# Fitting a minibinder to a Corynebacterium monooxygenase

How does a small protein cover a surface where greasy side chains lie among charged and polar ones? Burying hydrocarbon is generally favorable, but a polar group stripped of water needs a new partner. This site on an antibiotic biosynthesis monooxygenase from Corynebacterium presents both kinds, along a helical stretch and neighboring strands.

Target sequence: MIFINVKFHVKPEYADTFLDEINWYTEACNAEPGCLEFKWYRDPEDSQRFLLVEAYKDGEDVTHVQSDHFKRSCEEFPQYLVETPDIINFKIDGKTEWDKMAEFKVD

Starting binder, 90 residues: GEEEKQIAEVEKLVEEVDKEAKENEGKMTEETKLKLAKKMLKANLIIVKGPAADVFKTDEKGKKVRERFKEVGSNNFDLLLLAIRLELQQ

Co-folded model of the target and the binder:
């Protein structure tokens, strides 16, 4: 599994509408056969900051950035952003899903 | 033929990137990053938009080279992203 985290800093005028305006991208990414996860989280302490959590089958991160919707996002996303996002990626061998945290078991 | 030449060209580019990226890990200059990103771009364009692009989906050797491109691209994601940016500037 390829795991990717991206930190977004959205302009104040777009903070409340960003996720709705870019929903075409979220839907397209989640529709990729190689996408295991593509989910937005908003910082509870800074409404302009979002975390994007992405996961792909091995090699499908490359397929993702080759996509037409990725290239469209490269053209359209900067207008929403205060600064270039921070990105980190890493490979987790032999995993395709999240573990359960047994210490916090919920029935 | 031409299809075999394009498979061989992609394989050469991918292996050059893999080798040089590993040799320069942690100390890659901006000039080297740009050089390697251009190789990744050339390989990507041959695979996706080249006149023999279908060979990378249908031929057994072509498929292996395409999977190798994906492995090297995943291991050097910053170079692949730079390659996509260079493509968009064309």
């Amino acid at each position: 599994m390829i795991f990717i985290n991206v930190k977004f800093h959205v302009k104040p005028e777009y903070a409340d509408t960003f996720l709705d305006e870019i929903n075409w991208y979220t839907e397209a990414c989640n529709a990729e056969p190689g996408c295991l996860e593509f989910k937005w989280y908003r910082d509870p302490e800074d409404s302009q900051r979002f975390l994007l959590v992405e996961a792909y089958k091995d090699g499908e991160d490359v397929t993702h950035v080759q996509s037409d919707h990725f290239k469209r996002s490269c053209e359209e996303f900067p207008q929403y952003l205060v600064e270039t996002p921070d990105i980190i990626n890493f490979k987790i061998d032999g995993k395709t899903e999240w573990d359960k945290m047994a210490e916090f078991k919920v029935d | 033929g031409e299809e075999e030449k394009q498979i061989a060209e992609v394989e050469k580019l991918v292996e050059e990137v893999d080798k040089e990226a590993k040799e320069n890990e942690g100390k890659m200059t901006e000039e080297t990053k740009l050089k390697l990103a251009k190789k990744m771009l050339k390989a990507n364009l041959i695979i996706v938009k080249g006149p023999a692009a279908d060979v990378f989906k249908t031929d057994e050797k072509g498929k292996k080279v395409r999977e190798r491109f994906k492995e090297v691209g995943s291991n050097n994601f910053d170079l692949l992203l730079l390659a996509i940016r260079l493509e968009l500037q064309q």

All structures and outcomes here come from computation, not measurement. Each variant is built on and compared with the reference, the best design so far.

## Helices 4 and 5 of the binder

What happens with proline in place of Ser74, in the binder's helix 4? Predicted affinity is far lower, and the starting design remains the reference. Serine hydrogen-bonds to target Asp61, whereas the variant cannot be placed reliably on the target. Proline lacks both the hydroxyl and a backbone amide hydrogen, so it may disturb the helix too.

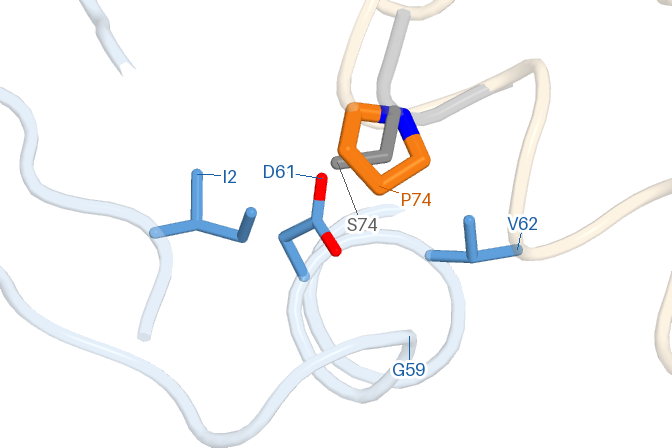
Proline (orange) in place of binder Ser74 (gray), with target Ile2, Gly59, Asp61 and Val62 (blue). Throughout, dashed lines are the polar contacts of just the one model drawn; a bond that most other predictions lack is treated as absent in the text.

What about lysine in place of Ala52, in a binder loop, with tyrosine in place of Arg66, in helix 4? The pair outperforms the reference in silico and is carried forward. Position 52 makes no lasting contact either way. Neither does Arg66, but tyrosine hydrogen-bonds to target Gln66, a plausible source of the gain, though the pairing leaves that open.

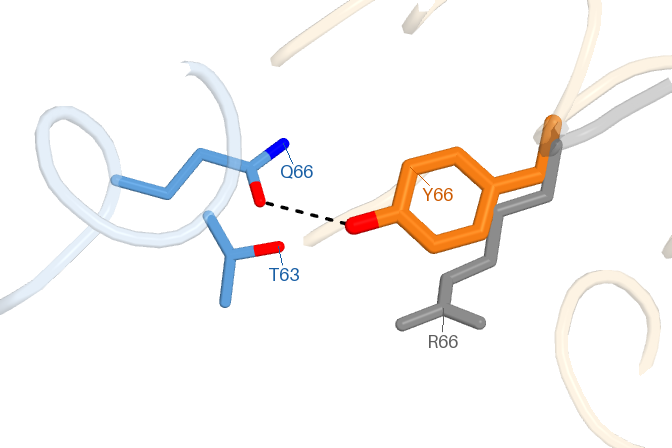
Tyrosine in place of binder Arg66, with target Thr63 and Gln66.

How does the binder fare with proline in place of Phe77 and glutamine in place of Glu87, both in helix 5? It underperforms badly in silico. The phenyl ring lies against target Ile4, Asp61, Val65, Ile87 and Asn89, while proline reaches only Asn89. Glutamine gives up a salt bridge to target Lys71, and binder Leu81 loses its packing. New contacts from binder Ser74 and Asn75 apparently cannot compensate.

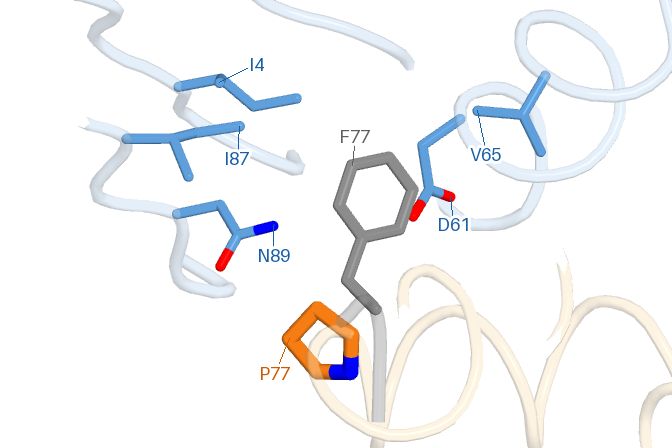
Proline in place of binder Phe77, with target Ile4, Asp61, Val65, Ile87 and Asn89.

And tyrosine in place of Leu88, farther along that helix? Predicted affinity is much lower. Leucine rests against target Lys71 and Cys74, but tyrosine meets target Glu75 instead, suggesting that the ring does not fit where leucine sits.

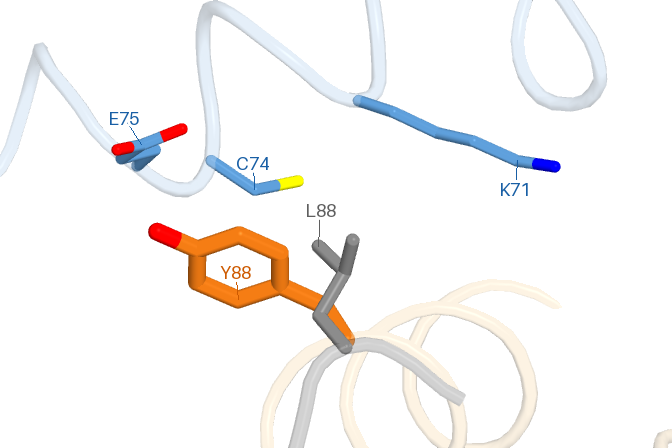
Tyrosine in place of binder Leu88, with target Lys71, Cys74 and Glu75.

What follows from tyrosine in place of Lys70, in the binder's helix 4? This variant underperforms by a wide margin in silico. Both residues cover target Gly59 and Val62, but a salt bridge to target Glu60 gives way to a hydrogen bond to target Thr63. Binder Tyr66 also loses its bond to target Gln66, so the cost may extend beyond the missing charge.

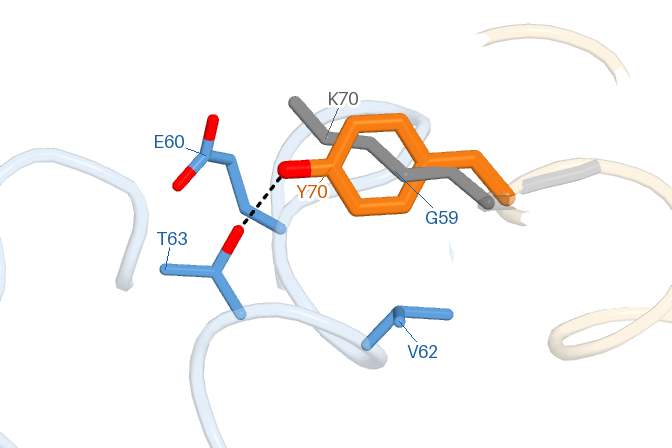
Tyrosine in place of binder Lys70, with target Gly59, Glu60, Val62 and Thr63.

What if the binder has alanine in place of Gly73, in helix 4, and lysine in place of Arg85, in helix 5? Predicted affinity is higher, and both join the reference. Glycine only grazes target Val62, while alanine settles against it; position 85 has no stable contact before or after. The methyl group may fill a gap and steady the helix, though its effect is not isolated. The gain comes despite binder Ser74 losing a backbone hydrogen bond to target Asn89, and binder Phe77 leaving target Ile87.

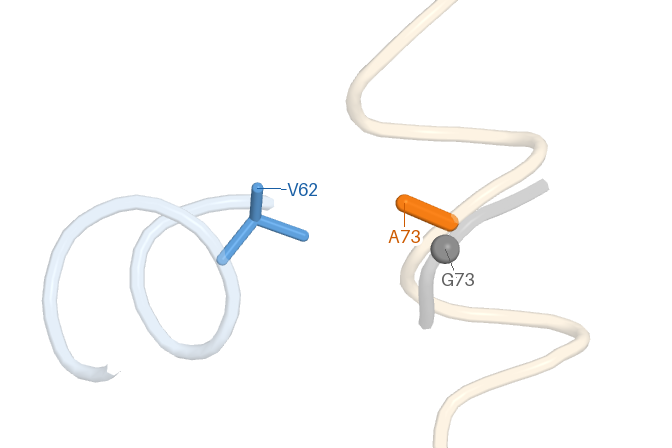
Alanine in place of binder Gly73, with target Val62.

How does helix 5 take alanine in place of Ile84 with glutamine in place of Glu87? Predicted affinity falls sharply. Isoleucine presses against target Phe70 and Lys71, whereas alanine merely brushes target Val65 and Phe70. The salt bridge to target Lys71 disappears, and binder Ala73, Phe77 and Leu81 lose contacts too. The interface seems to loosen broadly, with each substitution's share unknown.

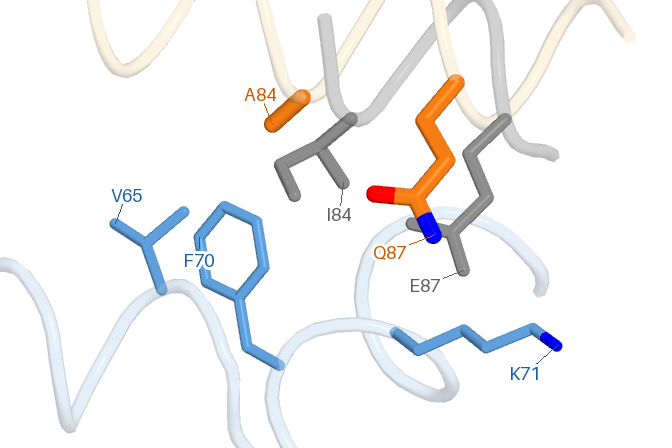
Alanine and glutamine in place of binder Ile84 and Glu87, with target Val65, Phe70 and Lys71.

## Helix 3 and the preceding loop

What does valine in place of Lys52 do in the binder's loop? Predicted affinity is about the same, so lysine stays. Neither residue holds a contact with the target, which may explain why the charge matters so little.

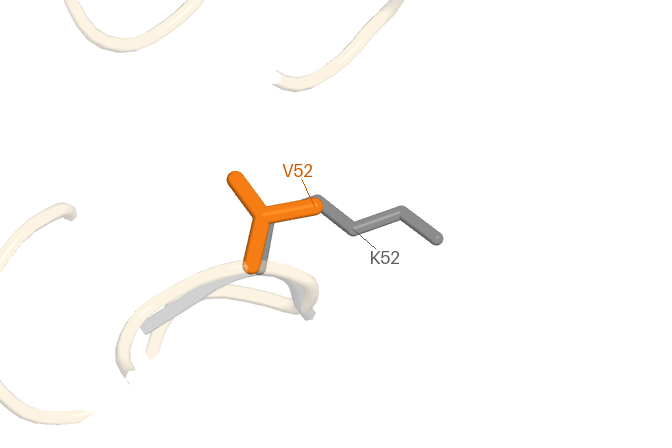
Valine in place of binder Lys52, with no target residue near enough to draw.

And isoleucine in place of Val55, in the binder's helix 3? The variant roughly matches the reference in silico, and valine is retained. Neither side chain steadily engages the target, so the extra carbon presumably has nothing to add.

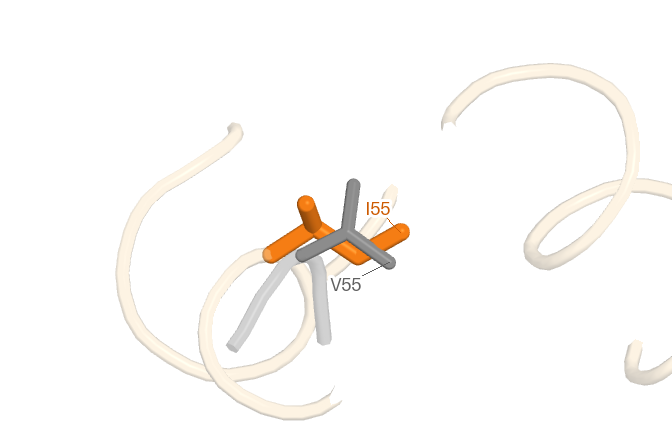
Isoleucine in place of binder Val55, with no target residue within drawing range.

## Around target Val65 and Gln66

What comes of methionine in place of Leu80, in the binder's helix 5? It outperforms leucine in silico and enters the reference. Leucine touches target Val62 and Val65; methionine keeps only Val65, which binder Ile84 now reaches as well. Perhaps the flexible, unbranched chain lets its neighbor settle closer.

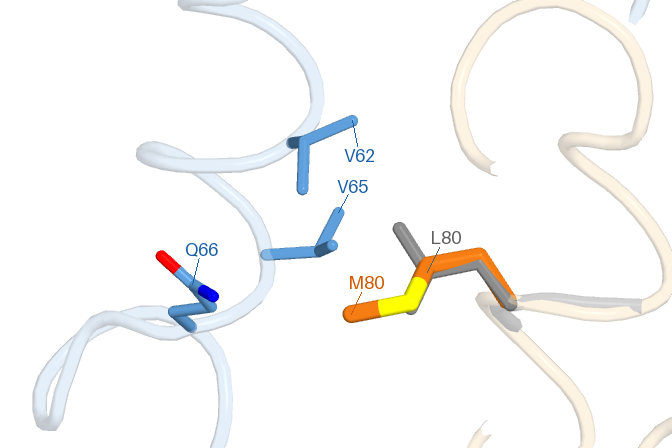
Methionine in place of binder Leu80, with target Val62, Val65 and Gln66.

How about isoleucine in place of Val48, in the binder's helix 2, with methionine in place of Phe77? Predicted affinity is lower. Position 48 leans on target Gln66 either way. Methionine contacts target Asp61, Val62 and Val65 but misses the target's strand residues Ile4 and Asn89, and binder Ile84 slips off target Val65. Losing the ring is the likelier cause, though position 48 may contribute.

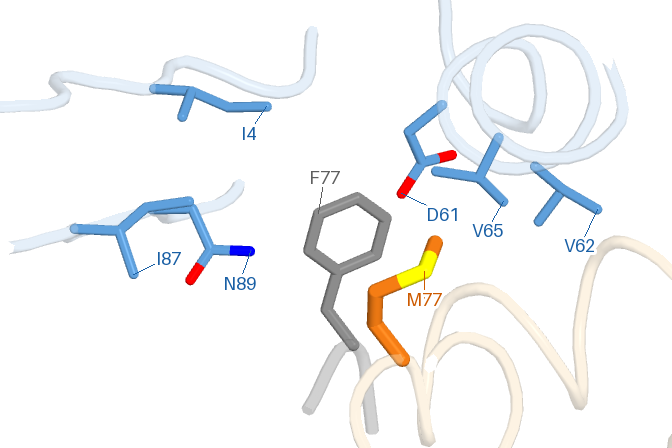
Methionine in place of binder Phe77, with target Ile4, Asp61, Val62, Val65, Ile87 and Asn89.

What about asparagine in place of the binder's Phe77, alone? It underperforms severely in silico. Where the ring spans target Ile4, Asp61, Val65 and Asn89, asparagine scarcely reaches Asn89. A short polar side chain seems unable to bridge the target's helix and strands.

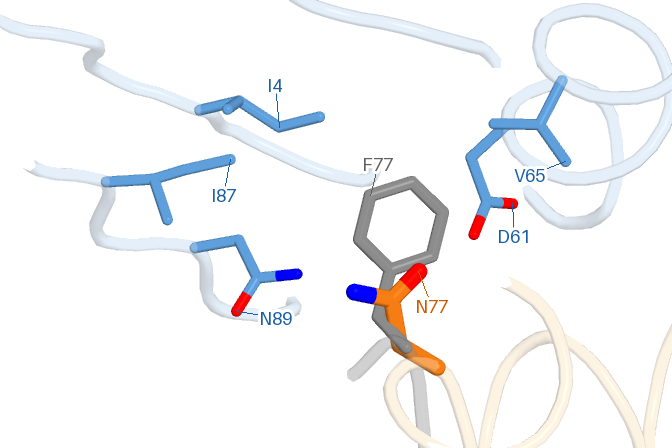
Asparagine in place of binder Phe77, with target Ile4, Asp61, Val65, Ile87 and Asn89.

What is the effect of phenylalanine in place of the binder's Tyr66? Predicted affinity drops. The hydrogen bond to target Gln66 becomes a glancing touch. Since only the hydroxyl is removed, that bond probably accounts for tyrosine's advantage.

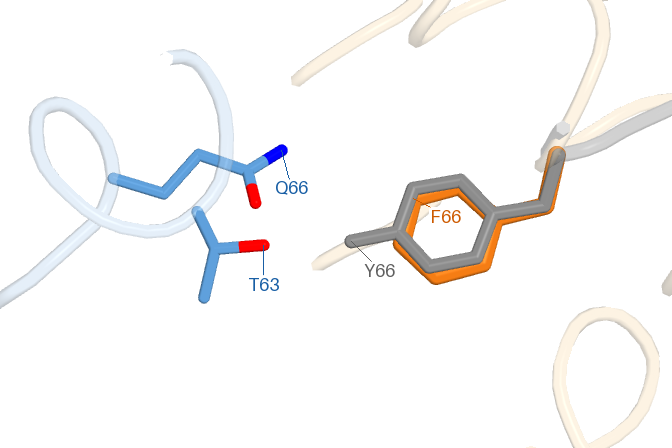
Phenylalanine in place of binder Tyr66, with target Thr63 and Gln66.

How does the binder respond to methionine in place of Ser74 and arginine in place of Phe77? Its predicted affinity is far lower. Methionine trades the hydrogen bond to target Asp61 for packing against target Ile2, Asp58, Asp61 and Lys91. Arginine forms a salt bridge with target Asp61 and keeps Asn89, but abandons target Ile4 and Val65. The new contacts apparently do not repay what is lost.

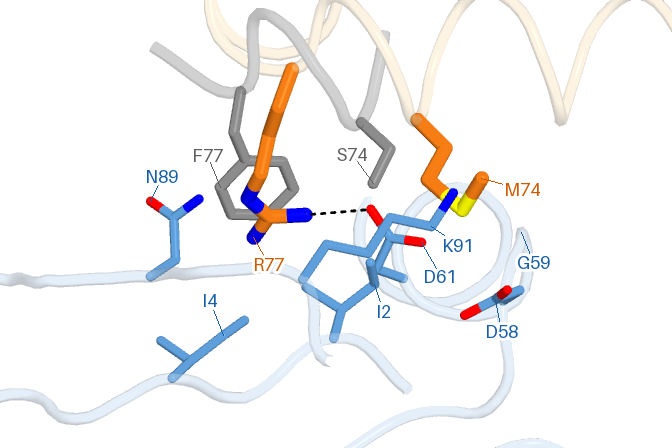
Methionine and arginine in place of binder Ser74 and Phe77, with target Ile2, Ile4, Asp58, Gly59, Asp61, Asn89 and Lys91.

What if the binder carries asparagine in place of Tyr66 and leucine in place of Met80? The combination underperforms in silico. Asparagine, probably too short, loses the bond to target Gln66. Leucine regains target Val62, but binder Ile84 leaves target Val65. Earlier variants suggest that both substitutions cost something, despite a new hydrogen bond from binder Lys70 to target Thr63.

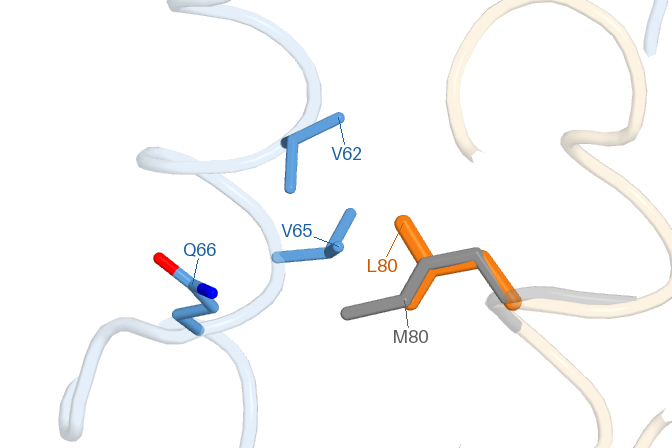
Leucine in place of binder Met80, with target Val62, Val65 and Gln66.

## Along the target from Val62 to Cys74

Where do proline in place of Phe69, in helix 4, and alanine in place of Leu88 leave the binder? Predicted affinity is much lower. The original residues cover target Val62 and target Lys71 and Cys74, respectively, but the variant yields no dependable model of the complex. Helix disruption and lost packing are both plausible causes.

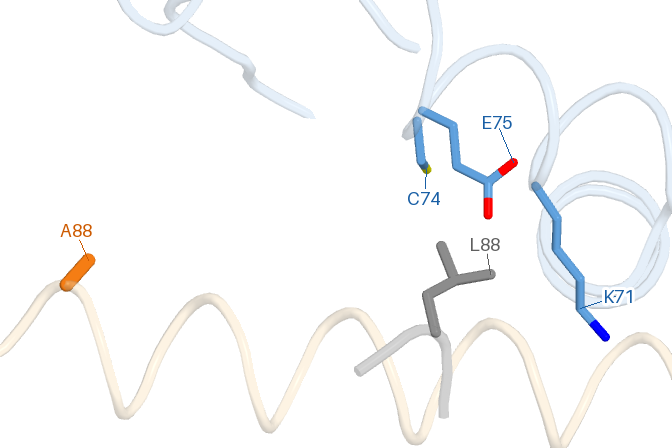
Alanine in place of binder Leu88, overlaid on the reference's pose, with target Lys71, Cys74 and Glu75.

What about aspartate in place of Asn44, in the binder's helix 2, with glutamate in place of Asp54, in helix 3? Predicted affinity is essentially unchanged, and neither is kept. Aspartate preserves the hydrogen bond to target Gln66, whose amide can donate to either side chain. Position 54 finds no regular partner on the target in either form.

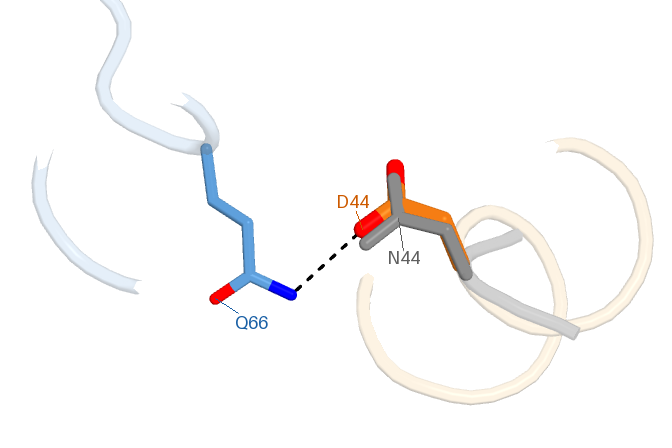
Aspartate in place of binder Asn44, with target Gln66.

## The whole interface

The best design carries Lys52, Tyr66, Ala73, Met80 and Lys85. Its interface is modelled with confidence, and its predicted affinity is far higher than the starting binder's.

Final binder: GEEEKQIAEVEKLVEEVDKEAKENEGKMTEETKLKLAKKMLKANLIIVKGPKADVFKTDEKGKKVYERFKEVASNNFDLMLLAIKLELQQ

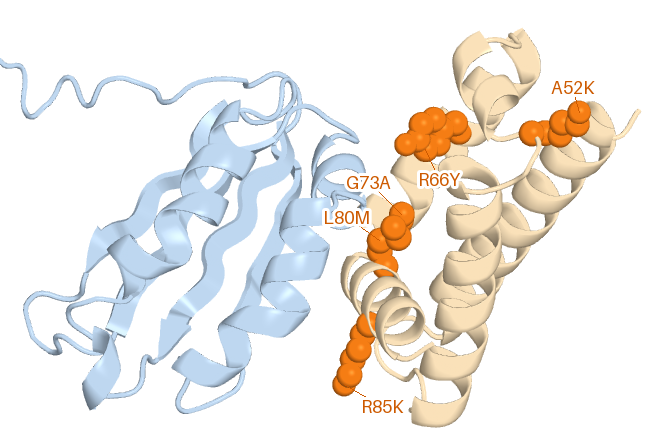
The final complex, with the target pale blue, the binder pale orange and the substituted side chains as orange spheres.

So what does this target want? The predictions favor a nonpolar face on the binder's helix 5: an aromatic Phe77 spanning the target's helix and strands, Met80, Leu81 and Ile84 over target Val65 and Phe70, and Leu88 by target Cys74. On binder helix 4, Phe69 and a small Ala73 cover target Val62.

Around that face, the favored designs supply polar partners: binder Tyr66 and Asn44 for target Gln66, binder Ser74 for target Asp61, positive binder Lys70 for target Glu60, and negative binder Glu87 for target Lys71, although Glu87 is never changed alone.

The predictions disfavor variants that put proline in the contacting helices, remove the ring at binder position 77 or the hydroxyl at 66, or place tyrosine at 70 or 88. The substitutions tried at binder positions 52, 54 and 55, which lack steady target contacts, show no clear benefit of their own.